Side-chain changes in a nanobody modelled against an ArnR1-like winged helix-turn-helix domain

One phenylalanine supplied the only aromatic ring in this site. Around it lay a mostly helical surface of isoleucines, leucines, alanines and a methionine, mixed with lysines and acidic residues. The surface belonged to our target, an ArnR1-like winged helix-turn-helix domain-containing protein from Methanosarcinaceae, and the binder was a nanobody of 119 residues. Every structure and every effect on binding described here was predicted by computation, not measured.

The target sequence, possibly one domain of the protein, was: MIHLGGINIKRRSKTDIAEEILKVAMNGANKTHIVNEANINFNIASRYLEMLNEKELIKHENGFFITTDKGKIFHGIAKELKL

The starting nanobody was: QVQLQESGGGLVQPGGSLRLSCAASGFTISGALMSWVRQAPGEGREWVSIIWVAKDKTYYADSVKGRFTIARDNVKNTLYLLMDSLKSDDTAVYYCARYNFSPDMKLYWGQGTQVTVSS

Modelled complex:
Amino acid sequence: MIHLGGINIKRRSKTDIAEEILKVAMNGANKTHIVNEANINFNIASRYLEMLNEKELIKHENGFFITTDKGKIFHGIAKELKL
Amino acid sequence: QVQLQESGGGLVQPGGSLRLSCAASGFTISGALMSWVRQAPGEGREWVSIIWVAKDKTYYADSVKGRFTIARDNVKNTLYLLMDSLKSDDTAVYYCARYNFSPDMKLYWGQGTQVTVSS
Repeated sequence: MIHLGGINIKRRSKTDIAEEILKVAMNGANKTHIVNEANINFNIASRYLEMLNEKELIKHENGFFITTDKGKIFHGIAKELKL
Repeated sequence: QVQLQESGGGLVQPGGSLRLSCAASGFTISGALMSWVRQAPGEGREWVSIIWVAKDKTYYADSVKGRFTIARDNVKNTLYLLMDSLKSDDTAVYYCARYNFSPDMKLYWGQGTQVTVSS
């Protein structure tokens, strides 16, 4: 739960967005599919996909993004802990 | 630098028991979020058990509840997985893992230890 000062307001944290992208890309997804399913814009999707790829949680092959084994585990733990 | 070294795997008969160990270095496990993860041949990795050491909270996948116990020794900086009532479906390479979710989203694992439950 990432926060700015004050009240913990209902918004998606960095972990929430990452978890949703990893979920959408489990069986492969292009960026447009991720944008639509994760309910984010292209700029946010691009930044997260780059970060997730650098962390080896997602990989990019032939225009598709696919959640790696490491990414599947990260997603499963984040989901279990409701972070 | 974070290092995780798994050991204690081996060949065991169905119904048998094993204790896996994970020696951690480069961080203290007392403040960590850690887990055991397994990968069966030809399959993806799945989490088995999680411990949030600082909060003393443990979680288990449904497939292992009641049979596996995650434990730790903060003095030896070592995580354990106590496995009882082993089944052929438990055959896998078992990995110890450490997680940072935010802000850096880092995930570390060791090289794994093989558990084989003969049918």

Residues were numbered sequentially along each chain, not by an antibody scheme. At the start, the nanobody's framework residues Val37, Arg45 and Trp109 gathered around target Ile73, while its Trp47 and Ile50 covered target Ile77 and Glu80. Its Leu33, Trp52 and Tyr59 met target Leu81, and CDR3 reached across Phe74 toward the target's Lys14 and Met51. Each mutant of the nanobody was compared with its parent, the best design up to that point.

The first mutant had methionine in place of Tyr99, in CDR3, and the modelled interaction got much stronger. Tyrosine had rested against target Ile73 and Ile77, whereas methionine kept only Ile77, so the contacts alone did not explain the gain. Perhaps a flexible, nonpolar chain fitted this hydrophobic surface more easily than a rigid ring with a hydroxyl group. This mutant became the parent.

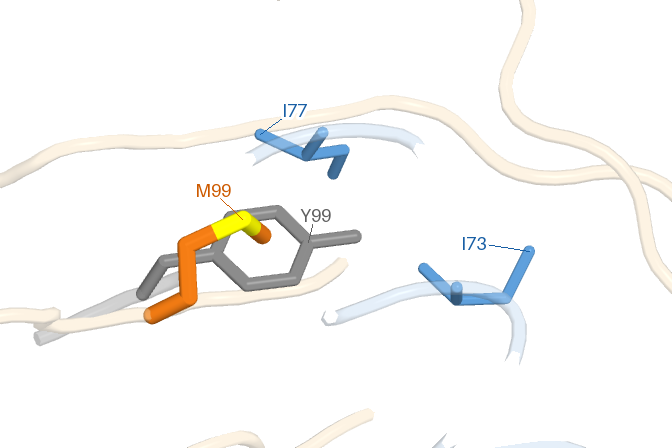
Methionine (orange) in place of Tyr99 (gray), with target Ile73 and Ile77 in blue. These views use one predicted model apiece and draw its polar contacts as dashes; a bond that most other predictions lack is treated as absent in the text.

Aspartate in place of Leu33, in CDR1, together with proline in place of Asn100, in CDR3, was strongly disfavored by the calculation. The leucine had leaned on target Leu81 and the asparagine had grazed target Phe74, but the mutant could not be placed reliably. Either a charge beside a leucine or a constrained loop backbone could have been responsible. Neither mutation was kept.

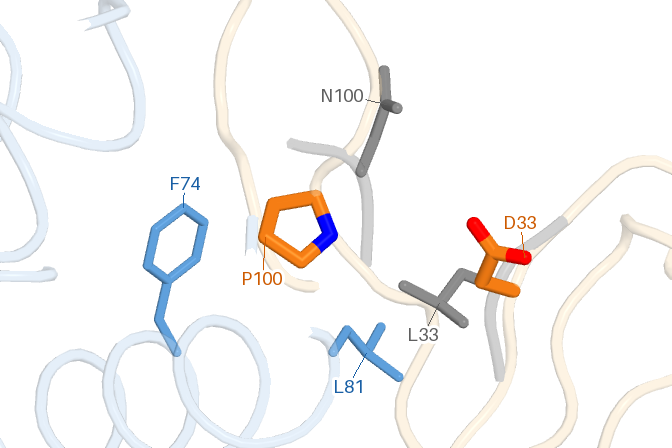
Aspartate in place of Leu33 and proline in place of Asn100, laid onto the parent's pose, with target Phe74 and Leu81.

Glutamate in place of Asn100 was predicted to impair binding, and the parent stayed. Both side chains only brushed target Phe74. Elsewhere, binder Trp52 lost its contact with target Leu83, which suggested an indirect effect, though no clear cause emerged.

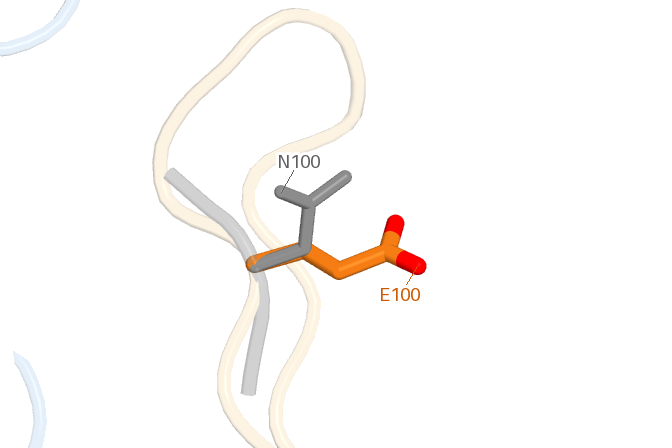
Glutamate in place of Asn100, with no target residue near enough to draw.

With isoleucine in place of Leu33, the modelled interaction got stronger. Both isomers lay against target Leu81, so the partner was unchanged. Branching nearer the backbone may have improved the fit while keeping the contact nonpolar. Ile33 joined Met99 in the new parent.

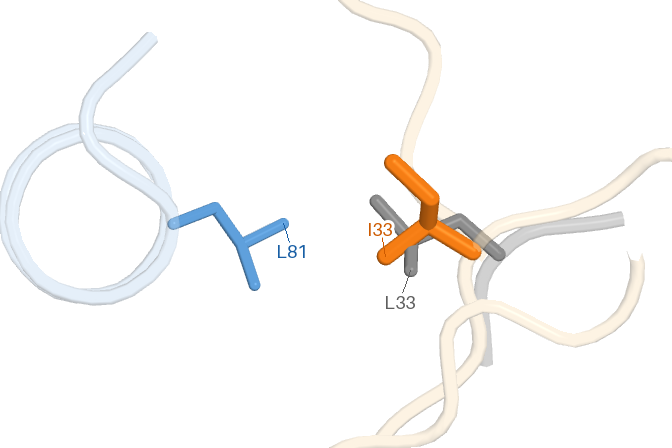
Isoleucine in place of Leu33, beside target Leu81.

In CDR2, glutamate in place of Ile50 was predicted to be highly deleterious and was dropped. Isoleucine had covered target Ile77 and Glu80, and the mutant had no dependable binding arrangement. A carboxylate there would probably have been poorly solvated against the first residue and repelled by the second.

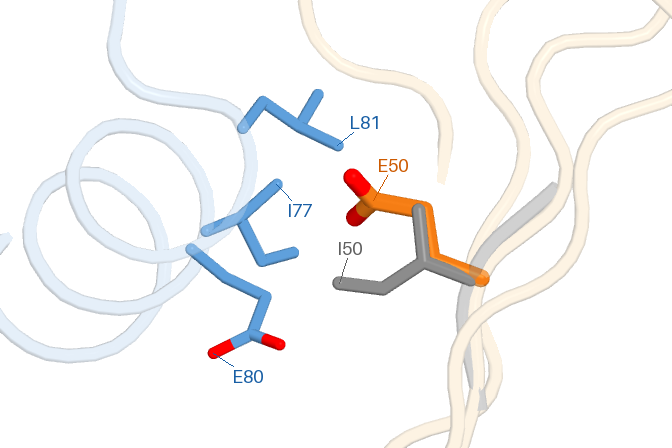
Glutamate in place of Ile50, laid onto the parent's pose, with target Ile77, Glu80 and Leu81.

Glutamate in place of Met105, in CDR3, made the modelled interaction far weaker. Methionine had nestled among target Lys14, Ala18, Met51 and Phe74, and with glutamate the nanobody's placement became uncertain. Despite the lysine, this patch was largely nonpolar, and burying a charge in it was presumably costly. Methionine stayed.

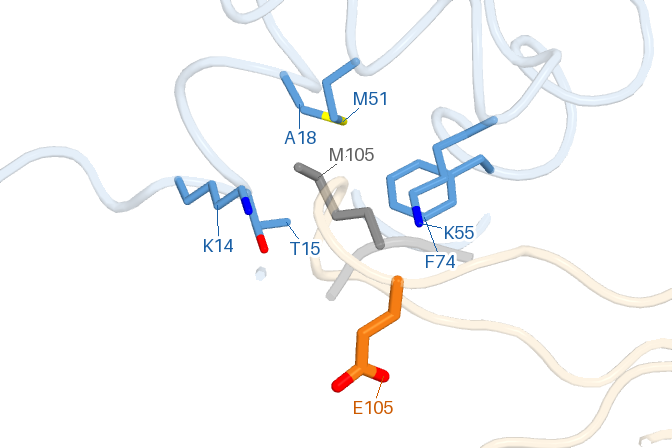
Glutamate in place of Met105, laid onto the parent's pose, with target Lys14, Thr15, Ala18, Met51, Lys55 and Phe74.

Glutamate in place of Asn100 came up again, now in the parent carrying Ile33, and was predicted to be neutral. As before, either residue only skimmed target Phe74, and the mutation was not retained. Its effect may have depended on the background, but it was favored in neither.

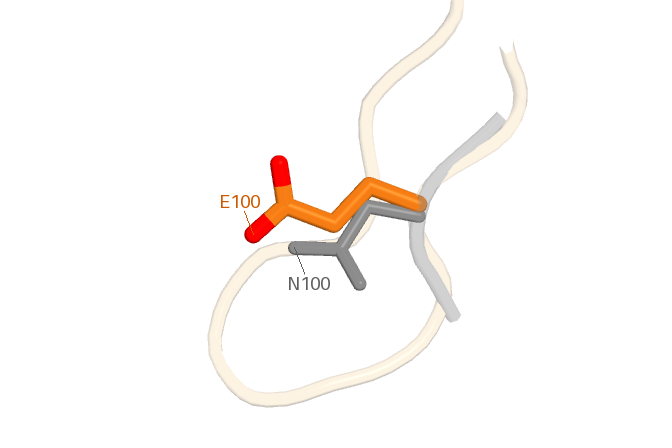
Glutamate in place of Asn100, with no target residue within drawing distance.

The calculation disfavored glutamate in place of Leu107, in CDR3. Leucine had lain against target Lys70, Ile73 and Phe74, with a backbone hydrogen bond to Lys70. Glutamate made only glancing contact with target Lys55 and Lys70, and the nanobody shifted. Its Val37 and Arg45 left target Ile73, its Trp47 picked up target Lys70 and Ile73, and its Ile33 moved from target Leu81 to Ile77. Nearby positive charges apparently could not make up for a lost hydrophobic anchor, and leucine remained.

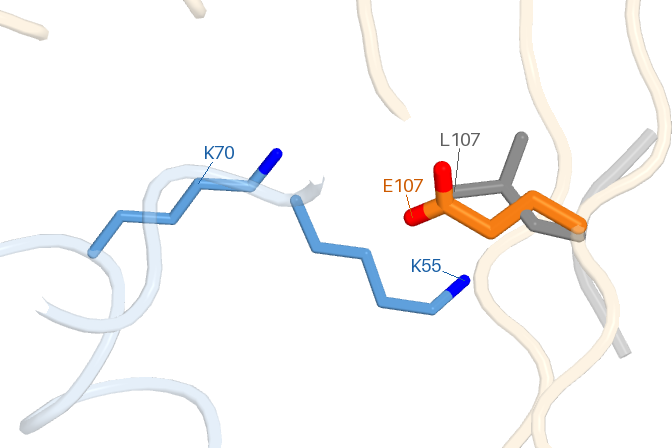
Glutamate in place of Leu107, with the parent laid onto the new pose, beside target Lys55 and Lys70.

The next mutant combined threonine in place of Ile50 with glycine in place of Met105, and was predicted to impair binding severely. It yielded no trustworthy model of the complex. Nonpolar bulk had been removed both over target Ile77 and beside target Met51 and Phe74, so the blame could not be divided. The pair was discarded.

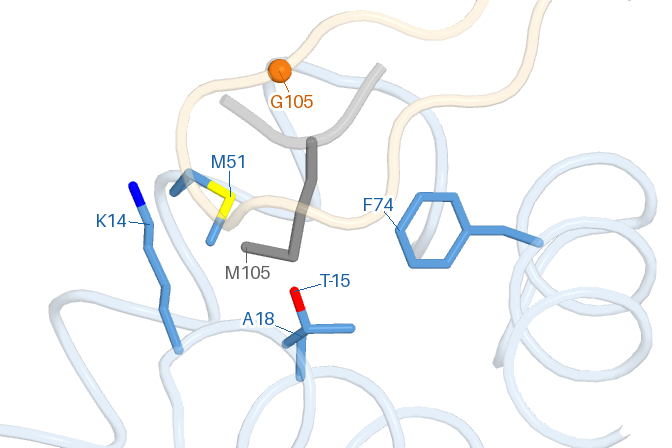
Glycine in place of Met105, laid onto the parent's pose, with target Lys14, Thr15, Ala18, Met51 and Phe74.

Proline in place of Ile33, with methionine in place of Phe101 in CDR3, greatly weakened the modelled interaction. Isoleucine had contacted target Leu81. Phenylalanine had spanned target Thr15, Phe74, Ile77, Ala78 and Leu83, with a backbone hydrogen bond to Thr15. The mutant's position was unresolved, and the parent stood. Proline may have distorted CDR1, but neither mutation was tried alone.

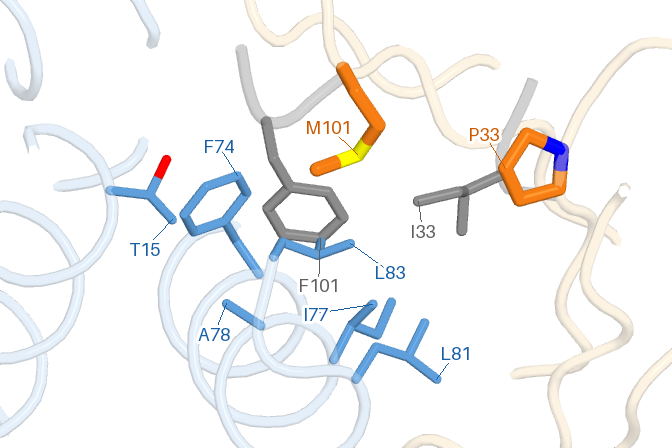
Methionine in place of Phe101 and proline in place of Ile33, with target Thr15, Phe74, Ile77, Ala78, Leu81 and Leu83.

Tyrosine in place of Pro103, in CDR3, left predicted binding about the same. Proline had only just reached target Lys14, and tyrosine found no consistent partner, although binder Asp104 gained a backbone hydrogen bond to target Lys55. The side chain seemed to matter little here, and proline was retained.

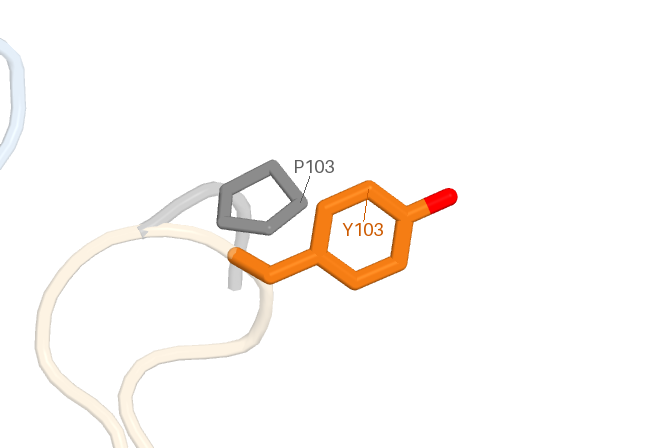
Tyrosine in place of Pro103, with no target residue close enough to show.

Glutamine in place of Met105 was heavily disfavored by the calculation and set aside. Methionine's contacts with target Lys14, Ala18, Met51 and Phe74 gave way to a backbone hydrogen bond to target Lys55. Binder Pro103 settled against target Lys14, while binder Leu107 left target Lys70 and Ile73 for Leu57. Even an uncharged residue of similar length was thus no substitute, which pointed to methionine's hydrophobicity as the property that mattered.

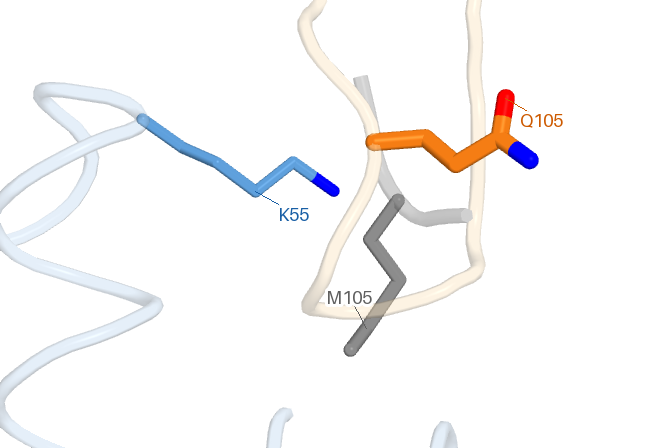
Glutamine in place of Met105, with the parent laid onto the new pose, beside target Lys55.

With phenylalanine in place of Leu107, the modelled interaction got much weaker. The ring touched target Leu57, Lys70 and Ile73, but the contact with target Phe74 and the backbone hydrogen bond to Lys70 were gone. A new backbone hydrogen bond from binder Asp104 to target Lys55 did not compensate. This position appeared to need leucine's shape as well as its hydrophobicity, and the parent was unchanged.

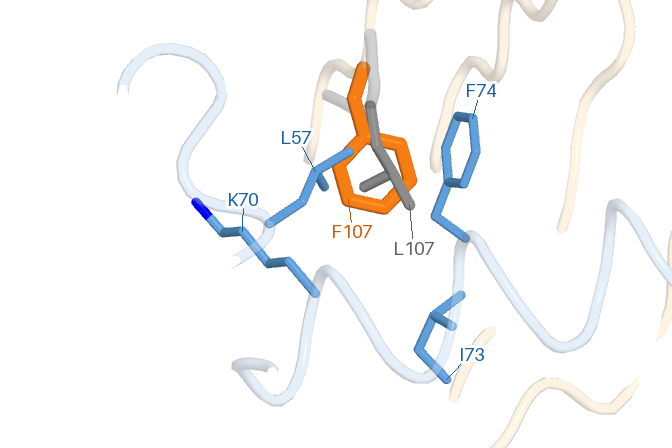
Phenylalanine in place of Leu107, with target Leu57, Lys70, Ile73 and Phe74.

Tryptophan in place of Ile50, paired with valine in place of Met99, was predicted to be very deleterious. Tryptophan kept target Ile77 and Glu80 and added Leu81, while valine scarcely reached target Phe74 or methionine's partner, Ile77. The binder's Arg45, Trp47 and Trp52 lost target Ile73, Glu80 and Leu83, respectively. Crowding at one position, a gap at the other, or both could have accounted for this. Neither mutation went forward.

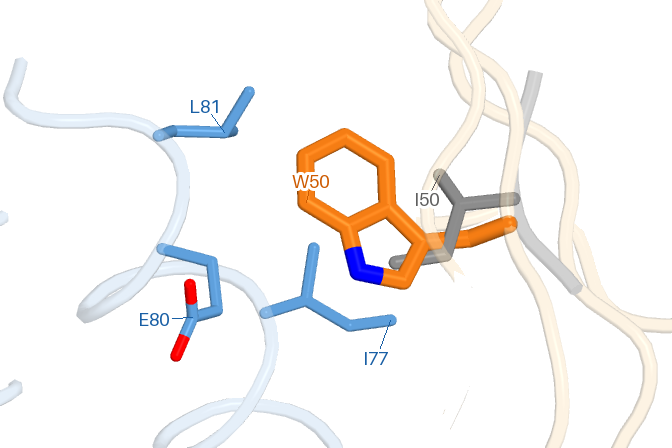
Tryptophan in place of Ile50, with target Ile77, Glu80 and Leu81.

The calculation was largely indifferent to leucine in place of Phe101. Of the ring's partners, leucine kept only target Leu83, but binder Ile50 gained target Leu81 and binder Met99 gained target Ala78. Neighbors seemed able to compensate, making the ring less essential than it had looked. The parent was kept.

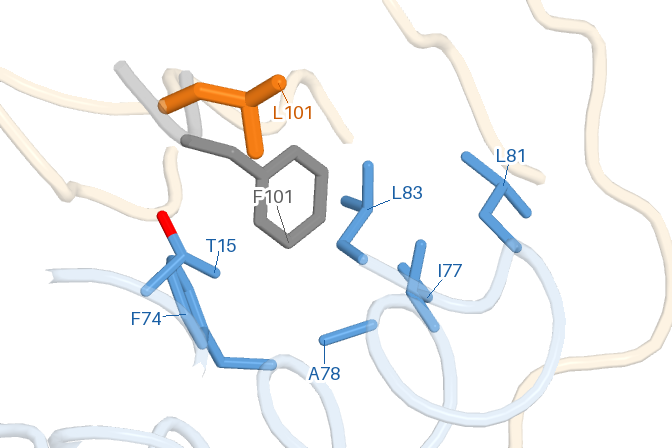
Leucine in place of Phe101, with target Thr15, Phe74, Ile77, Ala78, Leu81 and Leu83.

Aspartate in place of Phe101, with arginine in place of Lys106, also in CDR3, was predicted to improve binding. Aspartate hydrogen-bonded to target Thr15 and still touched target Leu83, giving up the ring's other partners. Arginine, like lysine, sat near the positive charge of target Lys55, but it also lay along that residue and formed a salt bridge with target Glu54. Binder Ile50 and Met99 again picked up target Leu81 and Ala78, and binder Asp104 gained a backbone hydrogen bond to target Lys55. The polar contacts plausibly helped, though neither mutation could be credited alone. Both entered the parent.

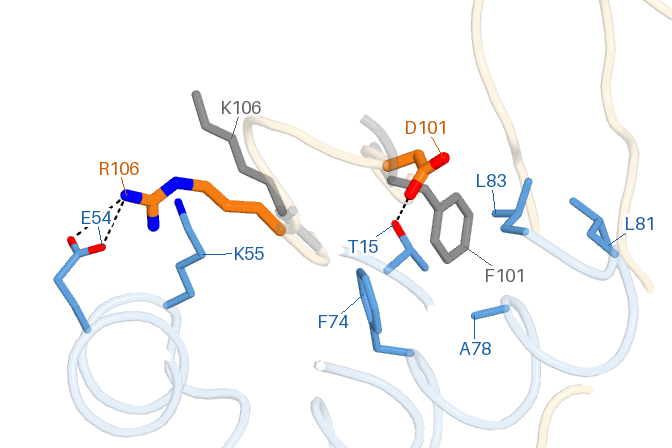
Aspartate in place of Phe101 and arginine in place of Lys106, with target residues including Thr15, Glu54, Lys55 and Leu83.

Proline in place of Ile50 weakened the modelled interaction and was not adopted. Proline held target Ile77 and Leu81 but lost Glu80. The binder's Ile33 slid from target Leu81 to Leu83, its Trp47 lost target Ile77, and its Asp101 lost target Leu83. Binder Ser35 now touched target Ile77 and binder Lys57 hydrogen-bonded to the backbone of target Leu81, apparently too little to offset the disturbed packing.

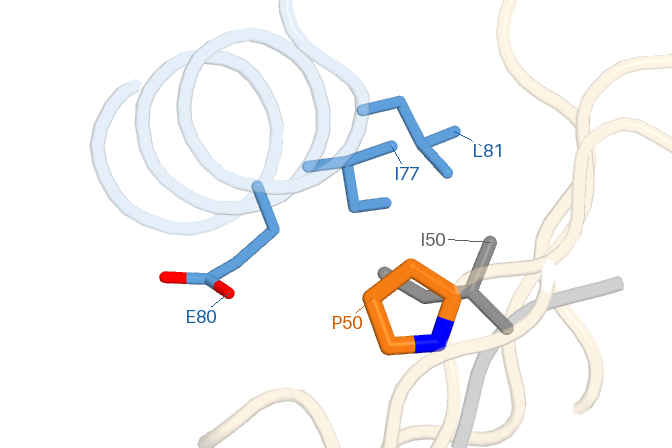
Proline in place of Ile50, with target Ile77, Glu80 and Leu81.

Arginine in place of Met99 was predicted to impair binding greatly. In this parent, methionine lay among target Phe74, Ile77 and Ala78, and with arginine no reliable complex emerged. A long, charged side chain probably could not be accommodated on so nonpolar a surface, and methionine stayed.

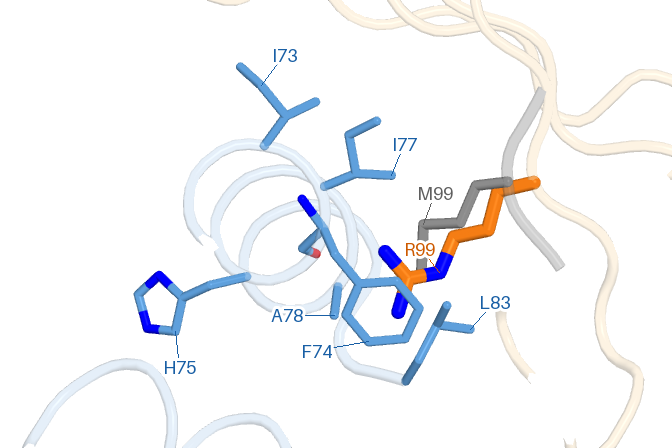
Arginine in place of Met99, laid onto the parent's pose, with target residues including Phe74, Ile77 and Ala78.

The best design overall carried isoleucine in place of Leu33, methionine in place of Tyr99, aspartate in place of Phe101 and arginine in place of Lys106. The calculation favored it by a wide margin over the start, and its interface was predicted with confidence.

Its sequence was: QVQLQESGGGLVQPGGSLRLSCAASGFTISGAIMSWVRQAPGEGREWVSIIWVAKDKTYYADSVKGRFTIARDNVKNTLYLLMDSLKSDDTAVYYCARMNDSPDMRLYWGQGTQVTVSS

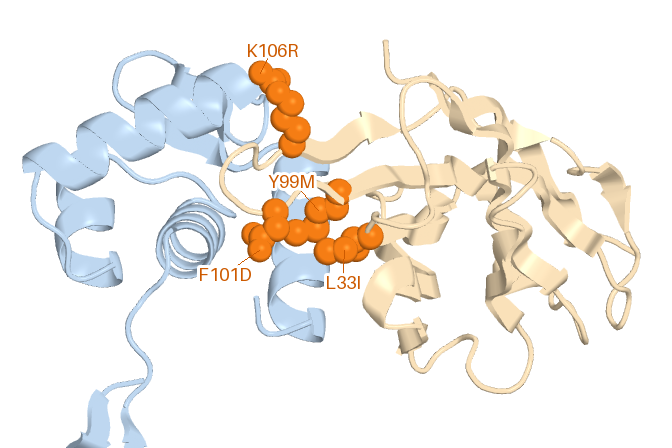
The whole final complex, with the target pale blue, the binder pale orange and side chains that differ from the start as orange spheres.

So what did this target want from a binder? The predictions favored a close-fitting nonpolar center: binder Met99 against target Phe74, Ile77 and Ala78, binder Met105 among target Ala18, Met51 and Phe74, and binder Leu107 by target Ile73, with its backbone hydrogen bond to target Lys70. They favored isoleucines at binder positions 33 and 50 over the target's Leu81 and Ile77. The binder's Val37, Arg45, Trp47, Trp52, Tyr59 and Trp109 completed that face, though they were never varied.

Added charge was favored where it found polar partners, with binder Asp101 and Arg106, taken as a pair, meeting target Thr15 and Glu54. The mutations at binder positions 100 and 103 offered no predicted gain. The predictions argued against charge at binder positions 50, 99, 105 and 107, against even a neutral amide at 105, against proline at 50, and against an aromatic ring at 107.